# Side-chain choices in a minibinder against a DUF2750 protein

The starting design is a 90-residue minibinder that lays its β-sheet against a DUF2750 domain-containing protein from Chitinophaga. Every structure described here, and every gain, loss or lack of change, comes from computation rather than measurement.

Target sequence: MVNQNYKINQKEIDSLINSSPETRFEYAVKRIADWEKVWTIVDDAGNIGMLTDEAKNVIFPLWPFEEFAKLCCKDEFQRFKPLAIELSEFLENYLPDYEKKGYKFSVLPLPTGKGEIMEISMFKVALDSELDRIE

Starting binder sequence: MSLLAQSIALLNADPDFQYYVARAGIDSPKPRLGLVVEYLNGDPDEVPPMAFIEFDEAKDTAEAYFYQTGEEADVRDIDDVRDVLERLKQ

The predicted pose of the binder on its target:
């Protein structure tokens, strides 16, 4: 059955949890390009849940699927829930604003390990390359 | 109400500011919640004045870091939070 709403299964989730950060990054970019959605987390007031490091960098967390984001809605973020952002809106409105402010991305962070933390420009290159490949 | 909750209530009521809830100290063994606060000065081409307020929930206090200057300030109560916001307005 063809369905616009792909649902990742538990076996795929378990496989990614045990993979390297580089593998998770490559996976995330491909799935975001395929499904044209970026997932993040928000509280009840609609405020995005960010991360910061010891250097005070502001880090936007993103996931290719709701199920991964939901795994991280615990502890300090237990009141947070996944939010889908259409890829076109993300690229047009979120990404340029965050890049101007010097924010970084954390791609596919998991409860057992932080995601790949990178410059937004590097994420843009990877995503643009994938979008060109599948066009 | 905790200082964090009071700060969020203050920020929700003030349209001059935007904020993000943050998990501070991602690499720290004891991460804390914080607020990244932006003053919306109306020039979309400029980086807004920003501060990071990191909360110590056990002590119910915080510390502010100002991105433009690198300065720090103790935040002991909601009046100190108001002072941080005034300082962002320059």
């Amino acid at each position: 059955m063809v369905n616009q709403n792909y649902k990742i299964n538990q076996k795929e989730i378990d496989s990614l949890i045990n993979s390297s950060p580089e593998t998770r990054f490559e996976y995330a970019v491909k799935r975001i390009a395929d499904w044209e959605k970026v997932w993040t987390i928000v509280d009840d007031a609609g405020n995005i849940g960010m991360l910061t490091d010891e250097a005070k960098n502001v880090i936007f967390p993103l996931w290719p699927f709701e199920e991964f984001a939901k795994l991280c809605c615990k502890d300090e973020f237990q009141r947070f829930k996944p939010l889908a952002i259409e890829l076109s809106e993300f690229l047009e409105n979120y990404l340029p604003d965050y890049e101007k402010k010097g924010y970084k991305f954390s791609v596919l962070p998991l409860p057992t390990g932080k995601g790949e933390i990178m410059e937004i420009s590097m994420f843009k290159v990877a995503l643009d390359s994938e979008l060109d490949r599948i066009e | 109400m905790s200082l964090l909750a009071q700060s969020i209530a203050l920020l929700n009521a003030d349209p001059d500011f935007q904020y993000y809830v943050a998990r501070a100290g991602i690499d720290s063994p004891k991460p804390r919640l914080g607020l990244v606060v932006e003053y919306l000065n109306g020039d979309p081409d400029e980086v807004p004045p920003m501060a990071f307020i990191e909360f110590d929930e056990a002590k119910d206090t915080a510390e502010a870091y100002f991105y433009q200057t690198g300065e720090e300030a103790d935040v002991r109560d909601i009046d100190d939070v108001r002072d941080v916001l005034e300082r962002l307005k320059q």

The binder's first strand and the loop after it pair with a target strand, making backbone hydrogen bonds from Val21, Arg23, Gly25 and Ile26 to target Met50 and Thr52. On one side of this pairing, the binder meets a target loop bearing Glu76, Phe77 and Phe80. Elsewhere its sheet covers target Lys56, Val58 and Tyr103, and one of its loops reaches Lys100 and Lys101 on a target helix.

All mutations are in the binder. Each variant is built on, and compared with, the best design so far, called the reference.

## The face of the sheet

The first variant, Ala22→Gln/Val36→Ile, makes an interaction that is predicted to lose strength against the starting design. On the first strand, Gln22 trades alanine's contact with target Met50 for a hydrogen bond to target Thr52. On the second, Ile36 still touches target Val58 and also reaches target Met50 and Thr52. Nearby, binder Met50 loses its contact with target Tyr103. Two larger side chains may crowd the same patch, although their effects cannot be separated.

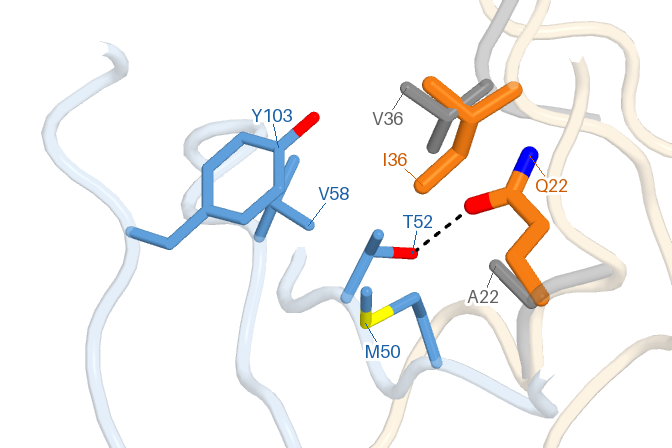
Ala22→Gln and Val36→Ile, with old side chains in gray, new ones in orange, and target Met50, Thr52, Val58 and Tyr103 in blue. Each close-up shows one of several predicted models, with close polar atoms joined by dashes; the description keeps to bonds found in a majority of the models.

After Asn41→Gly/Phe52→Leu, the modelled interface is plausibly more stable. Phe52, on the third strand, lies against target Thr52 and Lys56. Leucine keeps only the threonine contact in this model, while binder Glu54 forms a salt bridge with the lysine. The smaller side chain may leave room for that charge pair. Loop position 41 has no lasting target contact either way, but glycine could ease the backbone turn, so neither mutation takes sole credit. This variant becomes the reference.

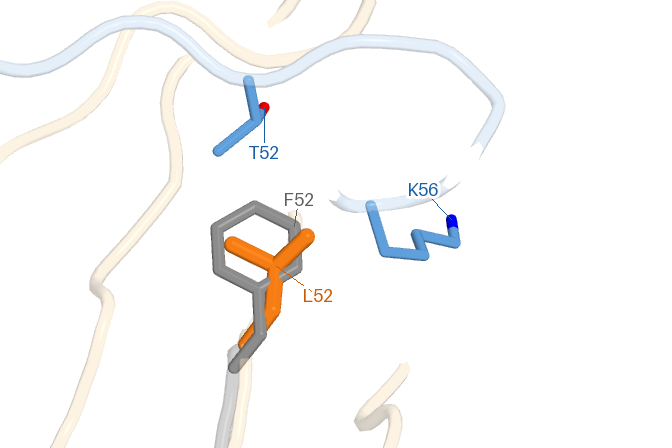
Phe52→Leu beside target Thr52 and Lys56.

What Met50→Trp does is sharply reduce predicted binding. The binder's methionine, also on the third strand, rests on target Tyr103. Tryptophan keeps that contact and adds target Val58, but binder Tyr67 loses its packing and hydrogen bond with target Lys56. A rigid indole probably fits poorly where a flexible chain can adapt.

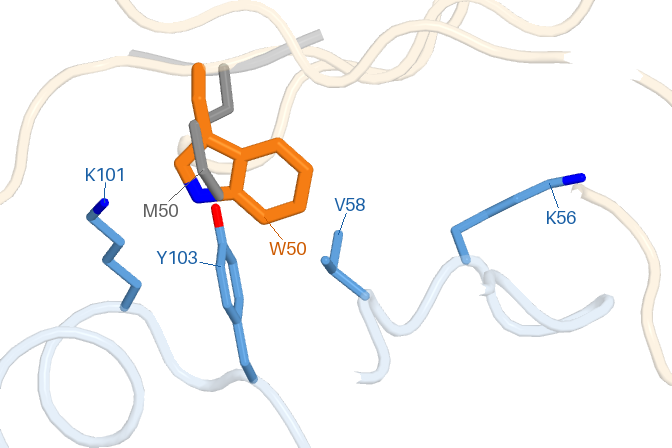
Binder Met50→Trp among target Lys56, Val58, Lys101 and Tyr103.

## The paired strand and its neighbours

The computed affinity of Ala22→Leu/Leu33→Asn seems far lower than that of the reference. Leu22 touches target Thr52 as well as target Met50, but binder Gly25 loses its backbone hydrogen bond to that threonine, and binder Val21 leaves target Phe80. On the second strand, Asn33 gives up leucine's contact with target Glu76. One reading is that bulk at position 22 pries the paired strands apart, though the asparagine may contribute.

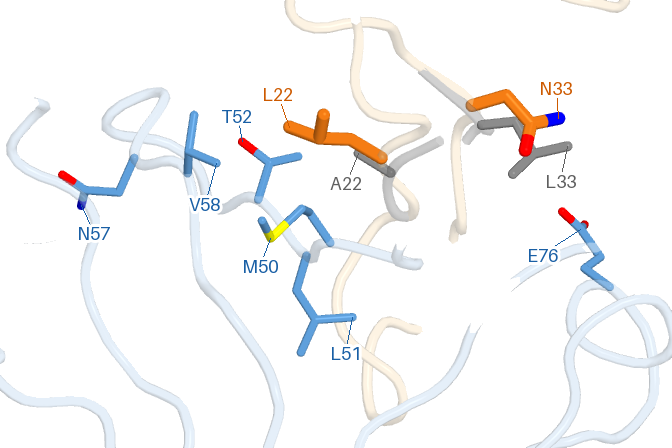
Ala22→Leu and Leu33→Asn with target Met50, Leu51, Thr52, Asn57, Val58 and Glu76.

With Val21→Leu, the predicted interaction gains strength over the reference. Leucine preserves the backbone hydrogen bond to target Met50 and the contact with target Phe80, and extends to target Arg79. Binder Leu33 also picks up target Phe77, while binder Tyr20 lets go of target Lys101 and Tyr103. The longer hydrophobic side chain appears to fill the space beside the target's aromatic loop better. Leu21 is carried forward.

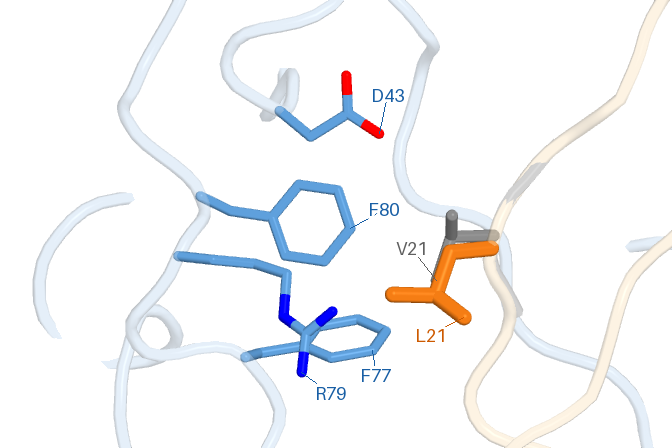
Val21→Leu near target Asp43, Phe77, Arg79 and Phe80.

The interface after Tyr19→Glu/Ala22→Leu is expected to be much less stable. Glu19 touches target Asn47 without the hydrogen bond that tyrosine makes. Leu22 presses against target Met50, Leu51 and Thr52, and the backbone bond between binder Gly25 and target Thr52 disappears again. Seeing this loss with two different partner mutations strengthens the inference that leucine is too large here.

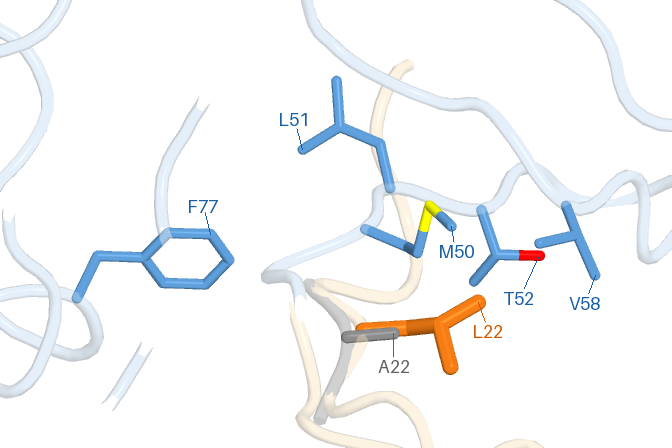
Ala22→Leu with target Met50, Leu51, Thr52, Val58 and Phe77.

The effect of Tyr20→Phe/Val47→Trp is a large drop in predicted binding. Phe20 lacks the hydroxyl but retains target Ile48 and Met50 and adds target Tyr103. In the binder loop, Trp47 lies against target Lys101, whereas valine touches Lys100. Binder Leu33 also loses target Glu76. These modest contact changes do not explain so large a drop or show which mutation causes it.

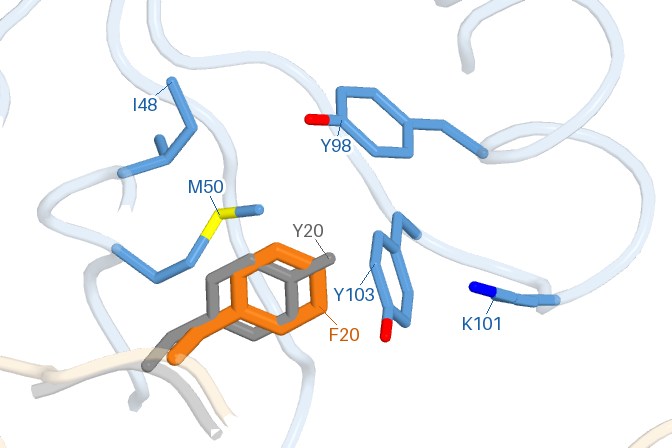
Tyr20→Phe among target Ile48, Met50, Tyr98, Lys101 and Tyr103.

For Leu33→Pro, the modelled affinity appears higher than that of the reference. Leucine touches target Glu76 and Phe77, whereas proline has no persistent contact. The new interactions belong to its neighbours: binder Arg23 gains a salt bridge to target Asp75 and a hydrogen bond to the backbone of target Lys74, and binder Leu21 exchanges target Arg79 for Phe77. Proline often disrupts strands, but here it may make room or restrain the backbone so that these neighbours settle against the target loop. Pro33 joins the reference.

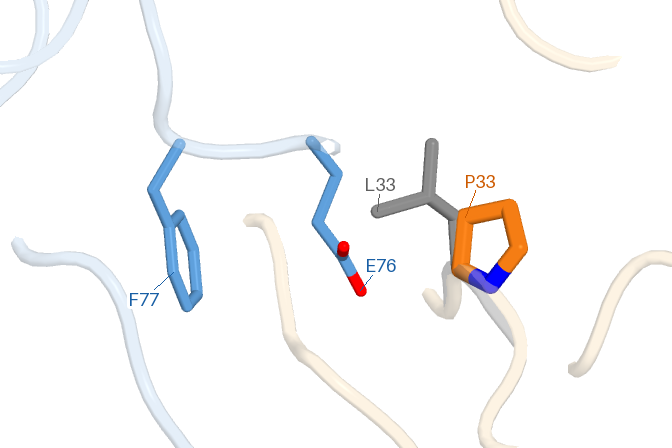
Leu33→Pro beside target Glu76 and Phe77.

## Around the target's lysines

The Tyr67→Val variant is predicted to keep about the strength of the reference. This loop tyrosine lies against target Lys56 and Val58 and hydrogen-bonds to the lysine's backbone. Valine maintains none of these contacts, which suggests that they add little overall, perhaps because water can satisfy the same backbone group.

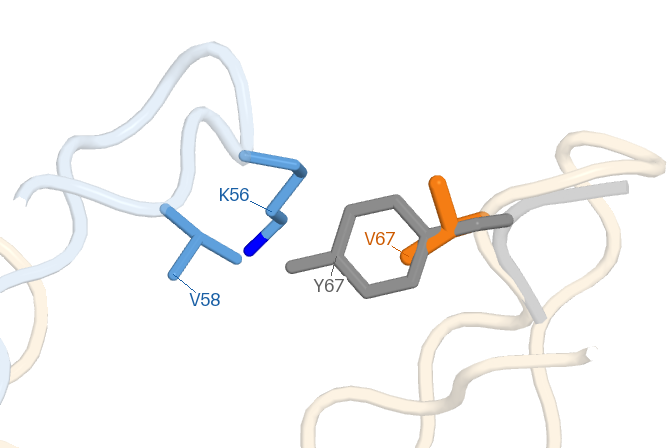
Tyr67→Val with target Lys56 and Val58.

After Pro44→Asp, the computed interface is plausibly as stable as before. Both residues hydrogen-bond to target Lys100 through their own backbone, so the side chain at this loop position probably matters little. The reference keeps proline.

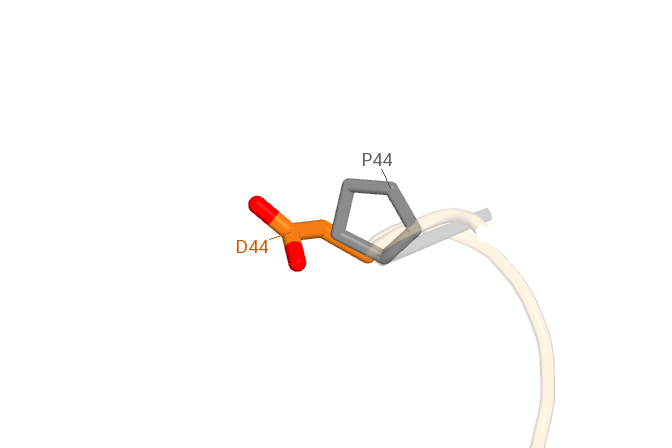
Pro44→Asp, with no target residue near enough to be drawn.

Met50→Leu essentially leaves predicted binding as it was. Where methionine rests on target Tyr103, leucine only grazes that ring and target Lys101. Binder Glu38 loses its hydrogen bond to target Tyr103, while the backbone of binder Glu46 gains one to target Lys100. Set beside the tryptophan result, this suggests that position 50 tolerates looser packing better than extra bulk. Methionine stays.

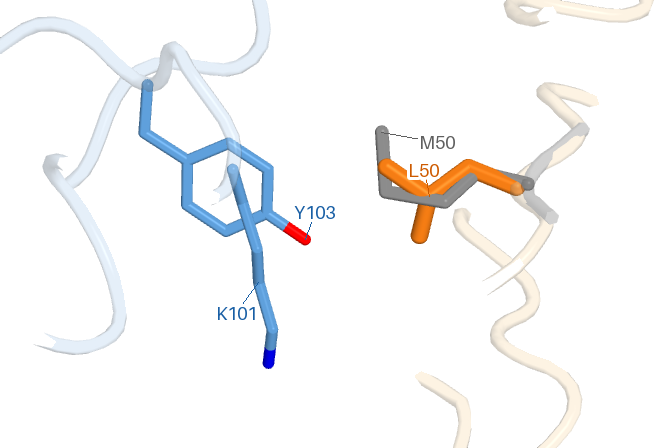
Binder Met50→Leu near target Lys101 and Tyr103.

The Gly42→Ser/Pro44→Glu variant seemingly has the same predicted affinity as the reference. Neither glycine nor serine at position 42 holds a contact with the target, and Glu44 preserves the backbone hydrogen bond to target Lys100. The added negative charge forms no salt bridge with the target's lysines, and neither mutation is kept.

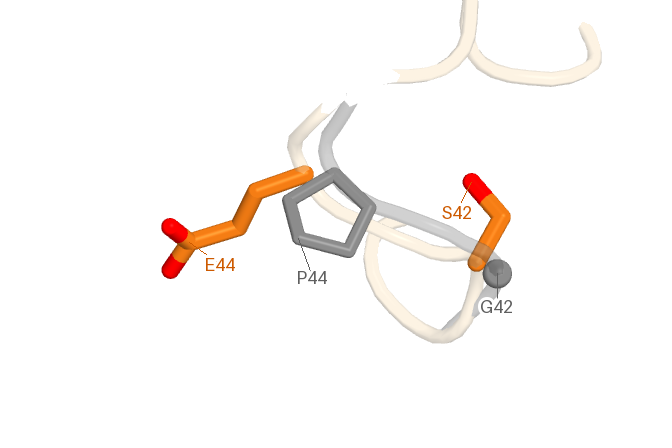
Gly42→Ser and Pro44→Glu, with no target residue close enough to show.

## Along both flanks of the interface

With Arg23→Val, the modelled interaction roughly holds its strength. Valine gives up the salt bridges to target Asp75 and Glu76 and the hydrogen bond to target Lys74. It retains the backbone pairing with target Met50 and Thr52 and still lies against target Glu76 and Phe77. Exposed salt bridges often repay little more than the cost of shedding water, and valine's preference for strands may offset their loss. Arginine remains in the reference.

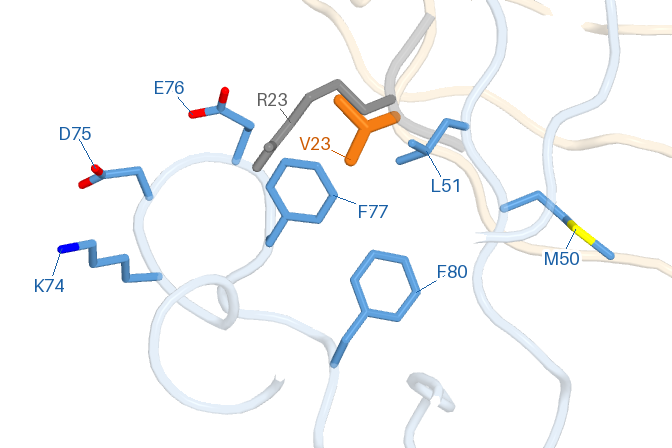
Arg23→Val with target Met50, Leu51, Lys74, Asp75, Glu76, Phe77 and Phe80.

Following Leu21→Ala/Asp27→His, the predicted interface is plausibly less stable. Ala21 adds a backbone hydrogen bond to target Ile48, but of leucine's packing partners, target Glu76, Phe77 and Phe80, it keeps only the last. His27 touches target Lys114 instead of Asp53 and Glu54, removing a close approach of like charges along with a hydrogen bond. Lost hydrophobic packing at position 21 would fit the earlier advantage of leucine over valine, though the histidine's share is unknown.

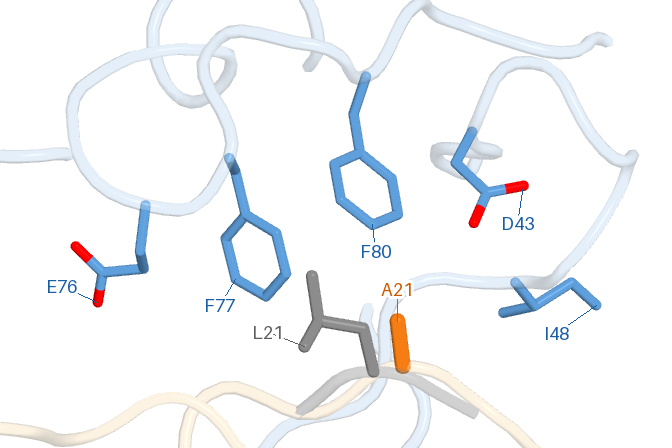
Leu21→Ala near target Asp43, Ile48, Glu76, Phe77 and Phe80.

Pro44→Asp/Asp45→Trp leaves computed binding basically unchanged. Position 44 loses its backbone hydrogen bond to target Lys100, and Trp45 lacks even the glancing contact that aspartate makes with that lysine. This stretch of the binder loop appears to contribute little, and the pair is not carried forward.

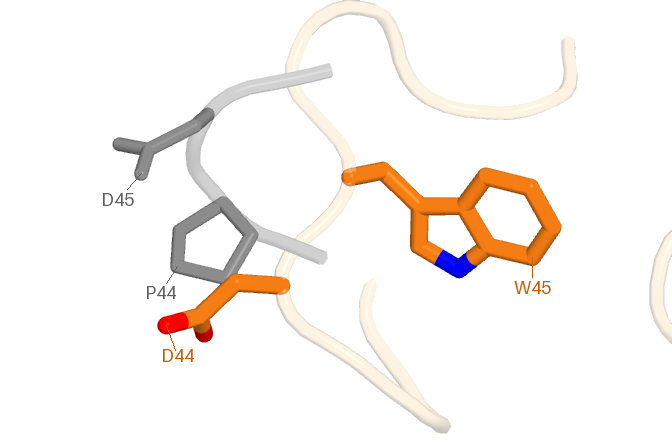
Pro44→Asp and Asp45→Trp, with no target residue within drawing range.

For Glu38→Trp/Met50→Tyr, the expected affinity is lower than that of the reference. Glu38, on the second strand, forms a salt bridge with target Lys101 and a hydrogen bond with target Tyr103, while tryptophan finds no lasting partner. Tyr50 loses methionine's contact with target Tyr103 and only brushes target Val58 and Lys101. Binder Pro44 and Pro48 also release the target helix. Lost polar pairing and added bulk may both loosen this flank.

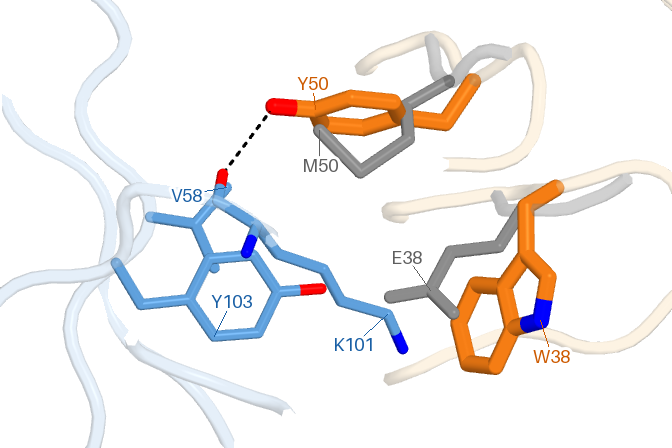
Binder Glu38→Trp and Met50→Tyr with target Val58, Lys101 and Tyr103.

The interaction made by Arg23→Trp is predicted to lose much of its strength. Like valine, tryptophan keeps the backbone pairing and the contacts with target Glu76 and Phe77 while dropping arginine's side-chain hydrogen bond and salt bridges. Since valine is tolerated, lost charge alone cannot be the reason. The large ring may fit badly against the target loop, although the contacts do not reveal the cause.

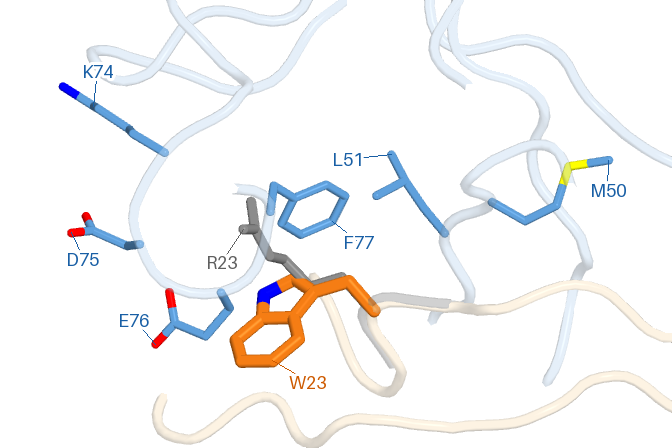
Arg23→Trp among target Met50, Leu51, Lys74, Asp75, Glu76 and Phe77.

After Gly25→Lys, the modelled interface is plausibly about as stable as before. Lysine preserves this loop position's backbone hydrogen bond to target Thr52 and adds a salt bridge to target Glu54, but it also approaches the positive charge of target Lys56. Attraction and repulsion may roughly cancel, and glycine is retained.

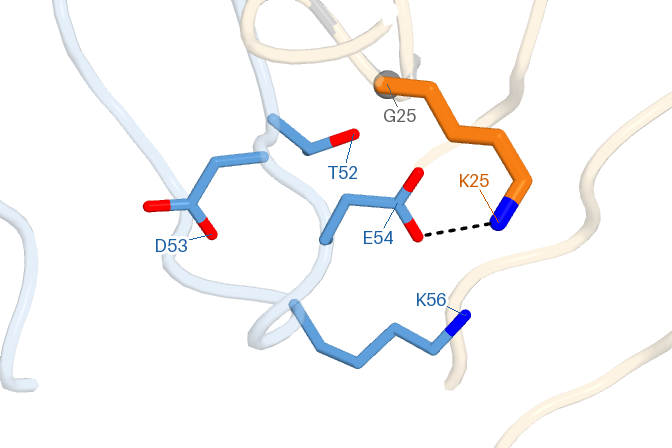
Gly25→Lys beside target Thr52, Asp53, Glu54 and Lys56.

## The interface as a whole

The best design of the series carries Val21→Leu/Leu33→Pro/Asn41→Gly/Phe52→Leu. It is predicted to bind far better than the starting design, and its interface is modelled with confidence.

Final binder sequence: MSLLAQSIALLNADPDFQYYLARAGIDSPKPRPGLVVEYLGGDPDEVPPMALIEFDEAKDTAEAYFYQTGEEADVRDIDDVRDVLERLKQ

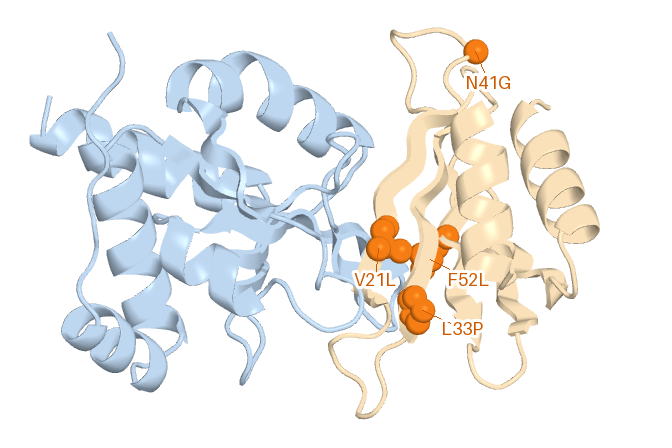
The final complex, with the target in pale blue, the binder in pale orange, and side chains that differ from the start as orange spheres.

The predictions favor a binder whose residues 21 to 26 keep their backbone pairing with target Met50 and Thr52. Along that stretch they favor leucine at 21 to reach target Phe77 and Phe80, a small residue such as alanine at 22, and arginine or valine at 23. Proline at 33 is preferred to leucine, apparently through its effect on neighbouring residues.

Across the sheet, the favored side chains are moderate in size: methionine or leucine at 50 near target Tyr103, and leucine at 52 against target Thr52, the latter tested only alongside Gly41. Glutamate at 38 appears worth keeping for target Lys101 and Tyr103. Binder loop positions 25, 42, 44, 45 and 67 accept the substitutions tried with little predicted effect.

What the predictions mainly discourage is extra bulk within the interface. The evidence is clearest for tryptophan at 23 or 50, and comes only from paired mutations for larger residues at 22 and tryptophan at 38 or 47. In these models, the target favors side chains that fit around the strand pairing without disturbing it.